# A nanobody against putative ripening-related protein 7

Target, putative ripening-related protein 7 from a seed plant (possibly a single domain): MTVNGFKRGEDGGGAASCDGRFHSDDDLIVALSSRWYAGGKRCGKAIRITAESGRTVRARVVDECDSKGGCRNNIVDSSRAVWKALGLHTDVGEVHITWSDA

Starting nanobody (VHH): QVQLVESGGGLVQAGGSLRLSCAASGFHSEHKFMHWYRQAPGKEREWVAAIFDIGAFAHYADSVKGRFTISRDNAKNTVYLQMNSLKPEDTAVYYCNVNQMEEGLETEEYWGQGTQVTVSA

Computed backbone of the complex, before any changes:
């Protein structure tokens, strides 16, 4: 799991792939690697993220972490709100998690 | 109460067209994703298409790209699936599905009861 900015002008790139909109970083939202984004199949769907601590959070899929843009095939690219809900500090940059459809 | 009602299913010959409708009521959020799914007898439910309720941002499964078009009428709170160049493999019950996004709340998911589409050879 990596950290992403979803607002206009942040490091998340352009508007979200699902809806063509920018989002608040205080929303529980993610971008998924292209294979999990599945061409928009997961747009607006919830996933359950589990940290190594055993903490869980539900997050809404709004974006694609595009493999054509250099994203790896195993990324959940999350808002700072997701990191906070899991008790994780974004300065870590990348952590191992598991996820499932929620 | 939230309700989703599909209509427009029926029997059609291969190469024909149908337009499905999904009428939505009882939703209190203007930010929702609407999906079409289908399920043939003895098969798993298959995703078909999605549209966001603001704008014309649409997504399609590879199996229907170029043949199916998802659209919406905001005034009627209705989503359409225009199905062209229909094949016998498109025979299924078609379901409307909505994910409603709530400020400060988790995403809510709703399903309709389905409409039958049968494509004869």
């Amino acid at each position: 799991m990596t950290v992403n900015g979803f607002k206009r002008g942040e490091d998340g790139g352009g508007a979200a792939s699902c809806d063509g909109r920018f989002h608040s970083d205080d929303d529980l939202i993610v971008a998924l690697s292209s294979r999990w984004y599945a061409g928009g199949k997961r747009c607006g769907k919830a996933i359950r993220i589990t940290a190594e601590s055993g903490r869980t959070v539900r997050a809404r899929v709004v974006d694609e972490c595009d493999s054509k843009g250099g994203c790896r095939n195993n990324i959940v690219d999350s808002s700072r709100a997701v990191w906070k809900a899991l008790g994780l500090h974004t300065d870590v940059g990348e952590v191992h998690i598991t996820w499932s459809d929620a | 109460q939230v309700q989703l009602v599909e209509s427009g299913g029926g029997l059609v010959q291969a190469g024909g067209s149908l337009r499905l409708s999904c009428a939505a009521s009882g939703f209190h959020s203007e930010h929702k994703f609407m999906h079409w799914y289908r399920q043939a007898p003895g098969k798993e439910r298959e995703w078909v298409a999605a549209i966001f309720d603001i704008g014309a941002f649409a997504h399609y499964a590879d199996s229907v790209k170029g043949r199916f078009t998802i659209s919406r009428d905001n005034a009627k709170n209705t989503v359409y699936l225009q199905m062209n160049s229909l094949k016998p493999e498109d025979t299924a019950v078609y379901y409307c599905n909505v994910n409603q996004m709530e400020e400060g709340l988790e995403t809510e998911e709703y399903w309709g009861q389905g409409t039958q589409v049968t494509v004869s050879a």

The site took in the target's loop from S17 to R21, its stretch from Y37 to A46, and R60 on a strand. Positions are numbered sequentially along each chain, not by an antibody scheme. All structures and binding effects here were computed, and none was measured.

At the start, binder residues F33, F52, F57 and H59 covered the target's C18–R21 segment, and H31 hydrogen bonded to target R21. The binder's W47 lay against target G40 and K41. Its H35, N97, N99 and E109 gathered around target K45, while its M101 and E106 met target R60 and R58, respectively.

A script chose the swaps, and each round was compared with the incumbent, the best design up to that point. Swaps were carried forward only when their variant became the incumbent. Below, target residues are labelled as such, and all others belong to the nanobody.

## CDR2, CDR3 and the target's charged side chains

In round 1, the F52Y+T107V variant was predicted to recognize the target about as well as the starting design. In CDR2, Y52 kept the phenylalanine's packing on target D19 and R21 and added a hydrogen bond to the arginine. In CDR3, T107 had only grazed target G44, R58 and R60, whereas V107 rested on target A46. The new contacts brought no clear benefit, and neither swap was kept.

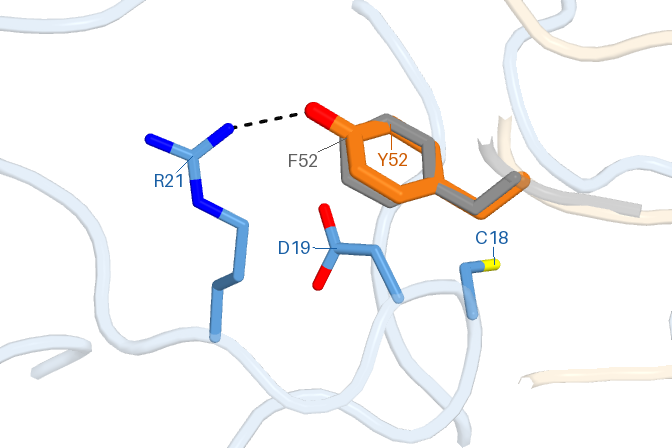
F52Y beside target C18, D19 and R21, with the old side chain in gray, the new one in orange and target residues in blue. In every panel, a dashed line is a polar contact in that particular model; the text goes by what most predictions agree on, which may be fewer bonds.

Introduced in round 2, H35R+F52W+N99D+E109Q produced a large loss in predicted binding. No reliable pose emerged, so the new contacts could not be read. H35 had hydrogen bonded to the backbone of target C43 and lain against target K45. An arginine there may have repelled that lysine, just as E109Q removed the charge that paired with it, but the four swaps could not be separated.

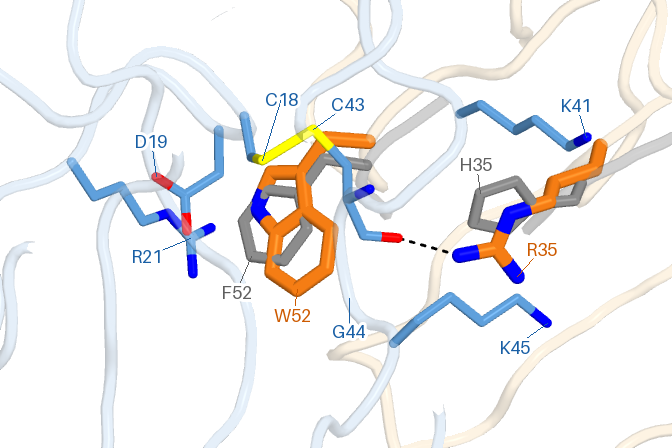
H35R and F52W with target C18, D19, R21, C43, G44 and K45.

With G55T+T107I in round 3, the binder's modelled hold on the target tightened, and this variant became the incumbent. G55 had made no lasting contact, but T55 hydrogen bonded to the backbone of target D19 and packed against target D19 and R21. I107 spanned target A46 and R60, and W47 picked up target G39. Both swaps plausibly filled unused space, threonine with a polar group and isoleucine with a longer nonpolar chain.

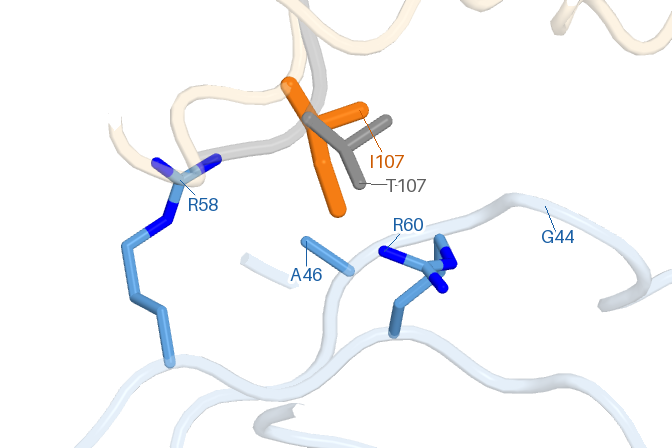
T107I with target G44, A46, R58 and R60.

## The rings over the target's S17–R21 loop

In round 4, the predicted affinity of F33M+F52L+T55A+E109D came out far behind the incumbent's. In CDR1, F33 had covered target C18, D19, C43 and G44, but M33 reached only target C43. L52 lost target R21, A55 made no stable contact, and W47 and H59 also lost some packing. D109 still paired with target K45, so thinning the cover over the loop in several places at once seemed the likelier cause.

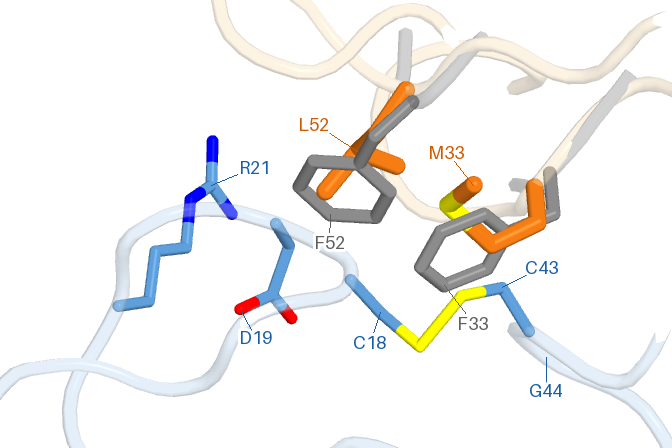
F33M and F52L with target C18, D19, R21, C43 and G44.

Introducing F33Y+H59F in round 5 lowered the computed affinity. Y33 traded packing on target D19 for a hydrogen bond to it, and the binder's Y37 gained one to target K45, while W47 lost target G39. In CDR2, F59 packed more widely than histidine but could not keep the hydrogen bond to the backbone of target C18. That bond may have been worth more than the extra surface.

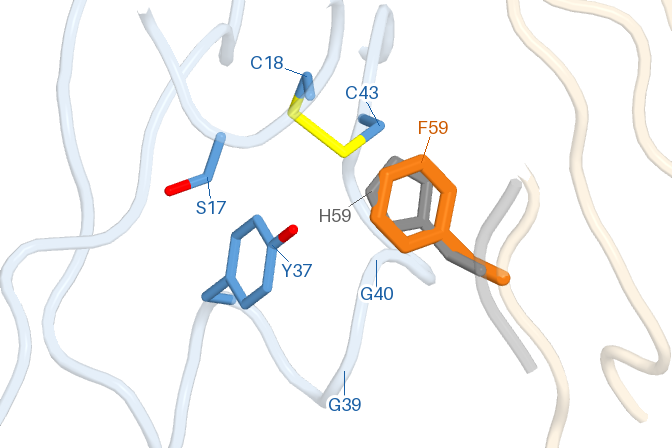
H59F with target S17, C18, Y37, G39, G40 and C43.

In round 6, the F52Y+I54K+T55H+F57W variant showed poorer predicted recognition. Y52 again bonded to target R21, and W57 kept the old ring's packing while adding a hydrogen bond to the backbone of target S17. However, H55 merely brushed the loop, giving up the threonine's backbone bond. K54 lost the isoleucine's faint contact with target R21 and brought a like charge to that region. Either could have outweighed the additions.

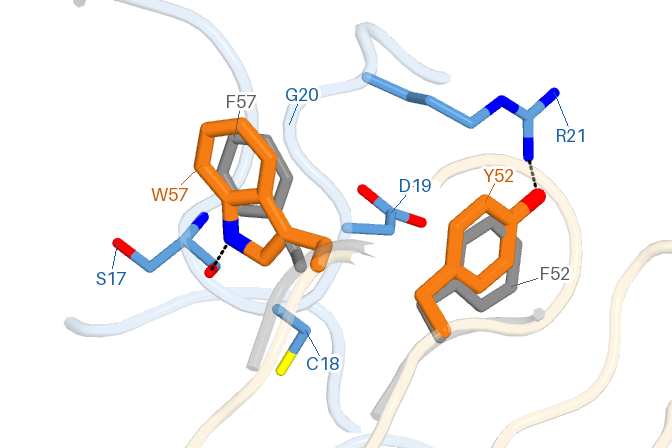
F57W and F52Y with target S17, C18, D19, G20 and R21.

Placed in the incumbent in round 7, F52Y+N99Y produced a loss in modelled binding. Y52 made its usual bond to target R21, Y99 lay on target G44 and K45 as the asparagine had, and the binder's Y37 bonded to target K45. The contacts did not explain the loss, though a bulky ring may have fitted poorly at this CDR3 position.

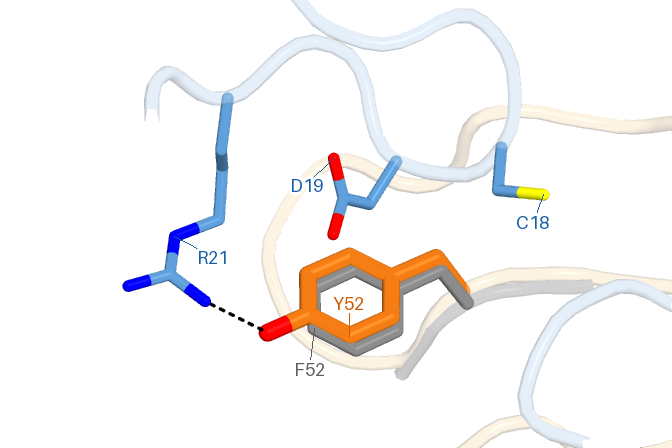
F52Y with target C18, D19 and R21.

## CDR1 and CDR3 around target R21 and R60

With H31D+M101F in round 8, the predicted hold tightened, and the pair entered the incumbent. H31 had offered target R21 a hydrogen bond, whereas D31 formed salt bridges with both target R21 and R60. F101 replaced methionine against target R60. A carboxylate suits neighboring arginines, and an aromatic ring can lie along an arginine's flat end, so either swap could have contributed.

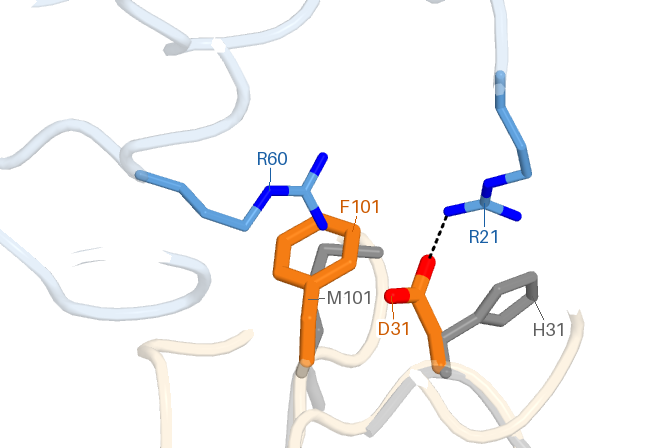
H31D and M101F with target R21 and R60.

In round 9, the computed affinity of F33P+F101L fell far behind, and the complex had no dependable pose. The swaps removed the ring covering target C18, D19, C43 and G44 and the ring against target R60. Proline has little reach and restricts the backbone, so it may also have distorted the end of CDR1.

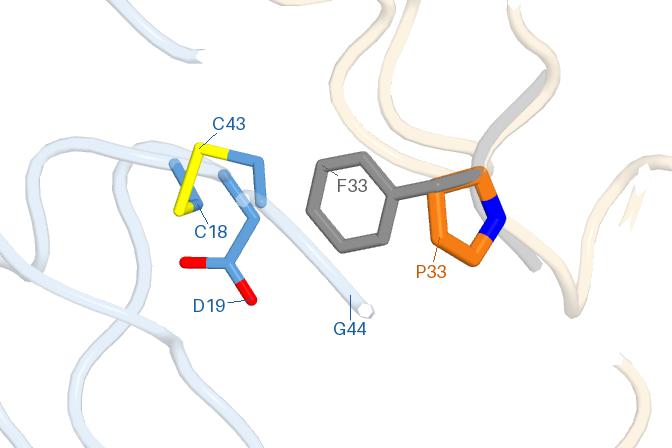
F33P with target C18, D19, C43 and G44.

## Positions 59 and 33 over target C18 and C43

Introducing F52Y+H59L in round 10 reduced the predicted affinity. Y52 bonded to target R21 as before. L59 still touched target C18 and C43 but lost target G40 and the backbone hydrogen bond, and T55 stopped packing on target D19. As in round 5, a nonpolar side chain seemed an incomplete substitute for histidine.

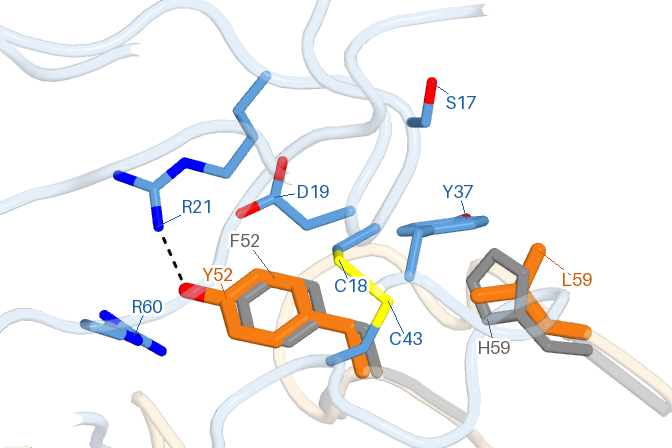
H59L and F52Y with target S17, C18, D19, R21 and C43.

In round 11, the H59I+E109W variant was predicted to recognize the target far more poorly, and no trustworthy pose was found. Isoleucine could not supply the histidine's bond to the backbone of target C18, nor tryptophan the glutamate's salt bridge with target K45. Losing polar anchors in separate parts of the site probably compounded the damage.

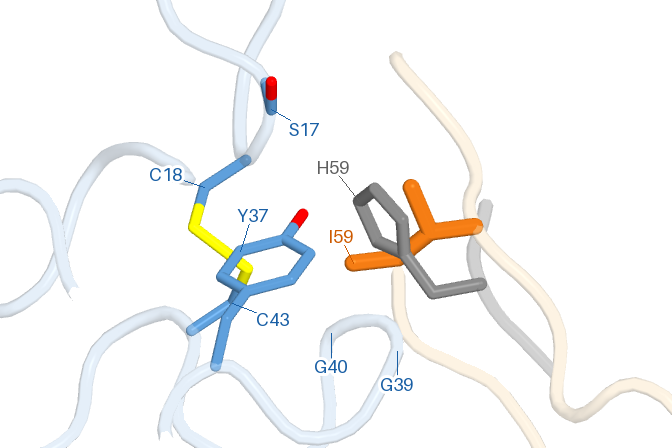
H59I with target S17, C18, Y37, G39, G40 and C43.

Introduced in round 12, F33I+E106D produced a large drop in computed binding. I33 kept only target C43, and the shorter D106 lost the salt bridge with target R58. F52 gained target C18 and C43 but left target R21, as though sliding into the space the other ring had vacated. A new bond from N99 to the backbone of target G44 evidently did not compensate.

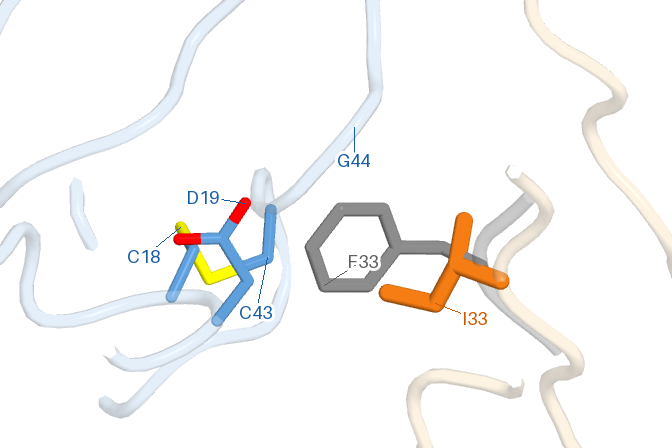
F33I with target C18, D19, C43 and G44.

With F33L+F52N+I54L+F101L in round 13, the modelled hold loosened greatly. L33 lost target C18 and D19, N52 lost target R21, and L101 no longer rested on target R60. D31 also ended up near target D19, a like charge. L54 gained packing on target R21 and I107 a backbone bond to target R58, apparently too little to replace three aromatic rings.

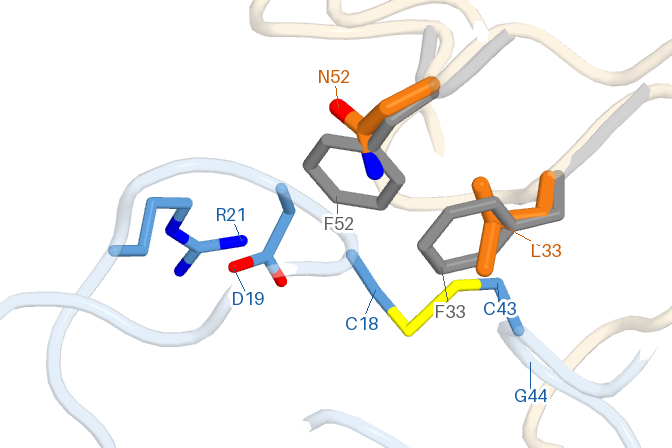
F33L and F52N with target C18, D19, R21, C43 and G44.

## The CDR2 face along target D19

In round 14, the predicted affinity of F52Y+T55G came out behind the incumbent's. Y52 added its bond to target R21, but returning to glycine erased the packing of position 55 and its bond to the backbone of target D19. Since F52Y had been tolerated in round 1, this suggested that the threonine contributed to the gain in round 3.

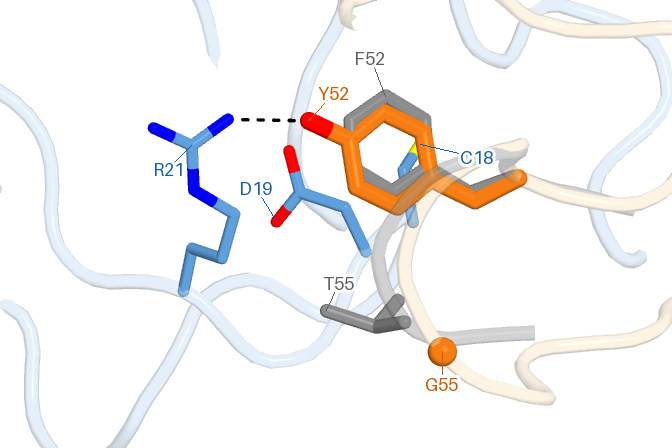
F52Y and T55G with target C18, D19 and R21.

Introducing E30N+F33M+F52Y+F57V in round 15 raised the predicted affinity, and all four swaps passed into the incumbent. Position 30 had no stable contact before or after. M33 gave up target D19 but held target C18, C43 and G44, and Y52 bonded to target R21. V57 kept target D19 while releasing target C18 and G20. H59 gained a bond to the backbone of target S17, and F101 reached target G44.

The smaller side chains may have let the binder settle differently, although no single swap could be credited. Methionine covered more here than in round 4, perhaps because an aromatic residue 52 and T55 remained beside it.

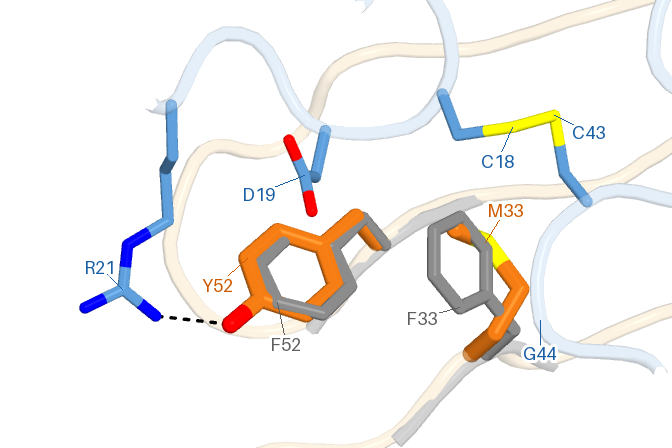
F33M and F52Y with target C18, D19, R21, C43 and G44.

In round 16, modelled recognition by the M33V+Y52K+H59Y+E106D variant was far poorer, with no credible pose. E106 had already lost steady contact in the incumbent, so the other swaps were likelier causes. Valine lacked the methionine's reach, lysine put a positive charge where Y52 had met target R21, and tyrosine was probably too long to reproduce the histidine's backbone bonds.

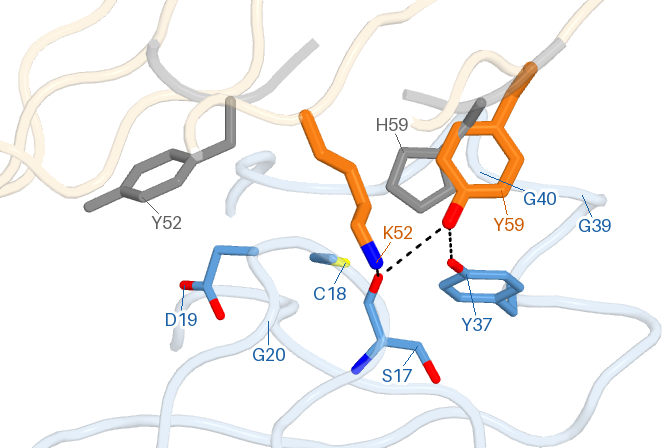
H59Y and Y52K with target S17, C18, D19, G20, Y37, G39 and G40.

## The basic side of the site and its partners

Introduced in round 17, N99Y+I107L produced a loss in predicted binding. Y99 added target A46 to its contact with target K45, but L107 kept only target A46 and lost target R60. Elsewhere M33 lost target C18, F101 lost target G44, and H59 lost its bond to target S17. Such scattered changes suggested a shifted binder, consistent with the possible poor fit of Y99 in round 7.

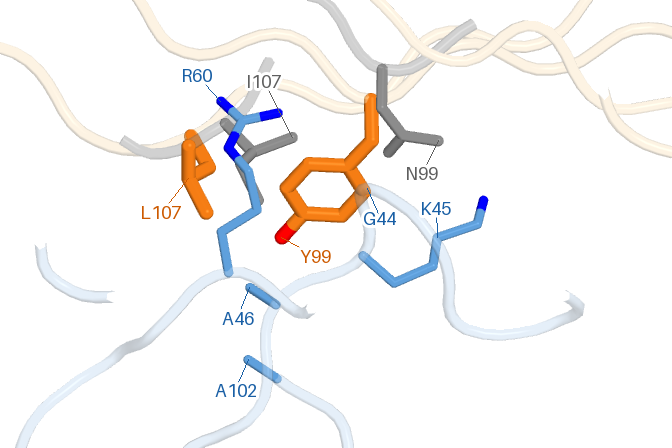
I107L and N99Y with target G44, K45, A46 and R60.

With H59N+E109W in round 18, the computed hold loosened sharply. N59 hydrogen bonded to the backbone of target S17 and to target Y37 but lost target C18 and C43. W109 found no stable contact to replace the salt bridge with target K45, and T55 lost target R21. Polarity alone at position 59 may not have been enough, though the missing salt bridge could also account for the result.

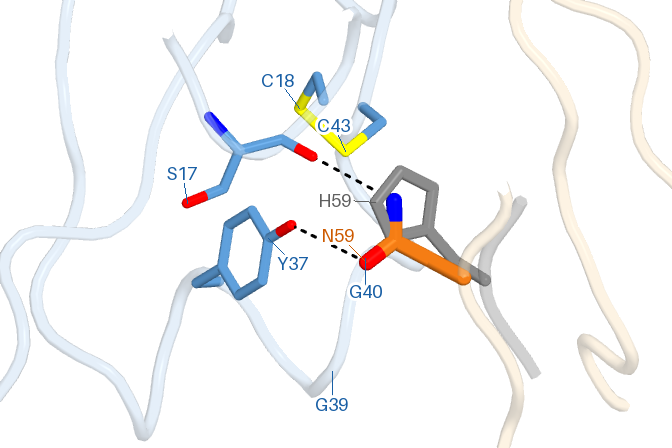
H59N with target S17, C18, Y37, G39, G40 and C43.

In round 19, the predicted affinity of D31I+E106Q came out far behind. I31 made no lasting contact where aspartate had paired with target R21, and H59 lost its bond to target S17. Position 106 was not steadily engaged either way, so the lost salt bridge was the likelier cause, although both swaps removed negative charge facing a basic surface.

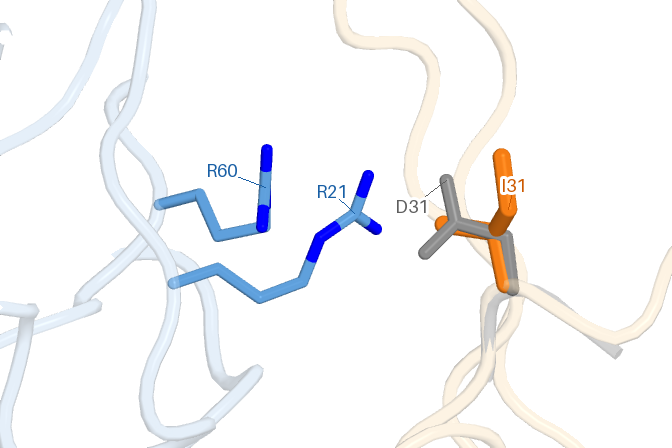
D31I with target R21 and R60.

## The overall interface

The best design was the round 15 variant, which carried E30N+H31D+F33M+F52Y+G55T+F57V+M101F+T107I. It had a confidently modelled interface and was predicted to bind far better than the starting nanobody.

Final sequence: QVQLVESGGGLVQAGGSLRLSCAASGFHSNDKMMHWYRQAPGKEREWVAAIYDITAVAHYADSVKGRFTISRDNAKNTVYLQMNSLKPEDTAVYYCNVNQFEEGLEIEEYWGQGTQVTVSA

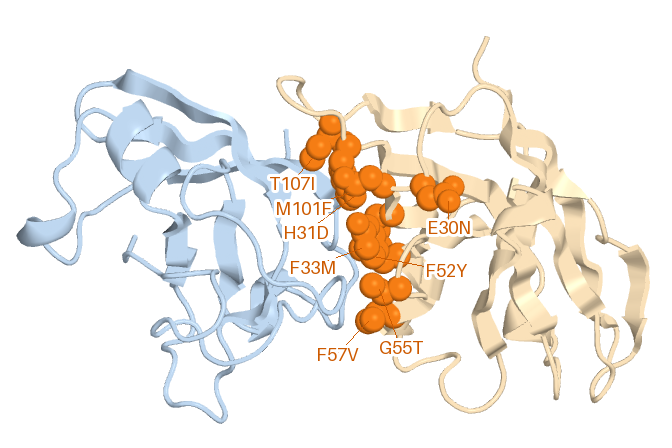
The whole final complex, with the target in pale blue, the binder in pale orange and side chains that differ from the start as orange spheres.

## What this target wants from a binder

The predictions favored acidic partners for the target's basic residues: aspartate at 31 for target R21 and an acid at 109 for target K45. They also favored side chains that both pack and bond to exposed loop backbone, namely threonine at 55 for target D19 and histidine at 59 for target S17 and C18. Every variant that replaced T55 or H59 fell behind, though always with other swaps present.

For packing, the predictions favored an aromatic ring at 52 over target D19 and R21, and phenylalanine or, in the right surroundings, methionine at 33 across target C18, C43 and G44. Phenylalanine at 101 and isoleucine at 107 covered target R60, while valine sufficed at 57. H35, W47, N97 and N99 completed the interface along target G39 to K45, although W47 and N97 were never varied.

The predictions argued against proline or branched aliphatic residues at 33, nonaromatic residues at 52, tyrosine at 99, added positive charge near target R21 or K45, and removal of the acids at 31 and 109. An extra hydrogen bond was no guarantee of a predicted gain, especially when an existing backbone bond or broad packing was given up alongside it.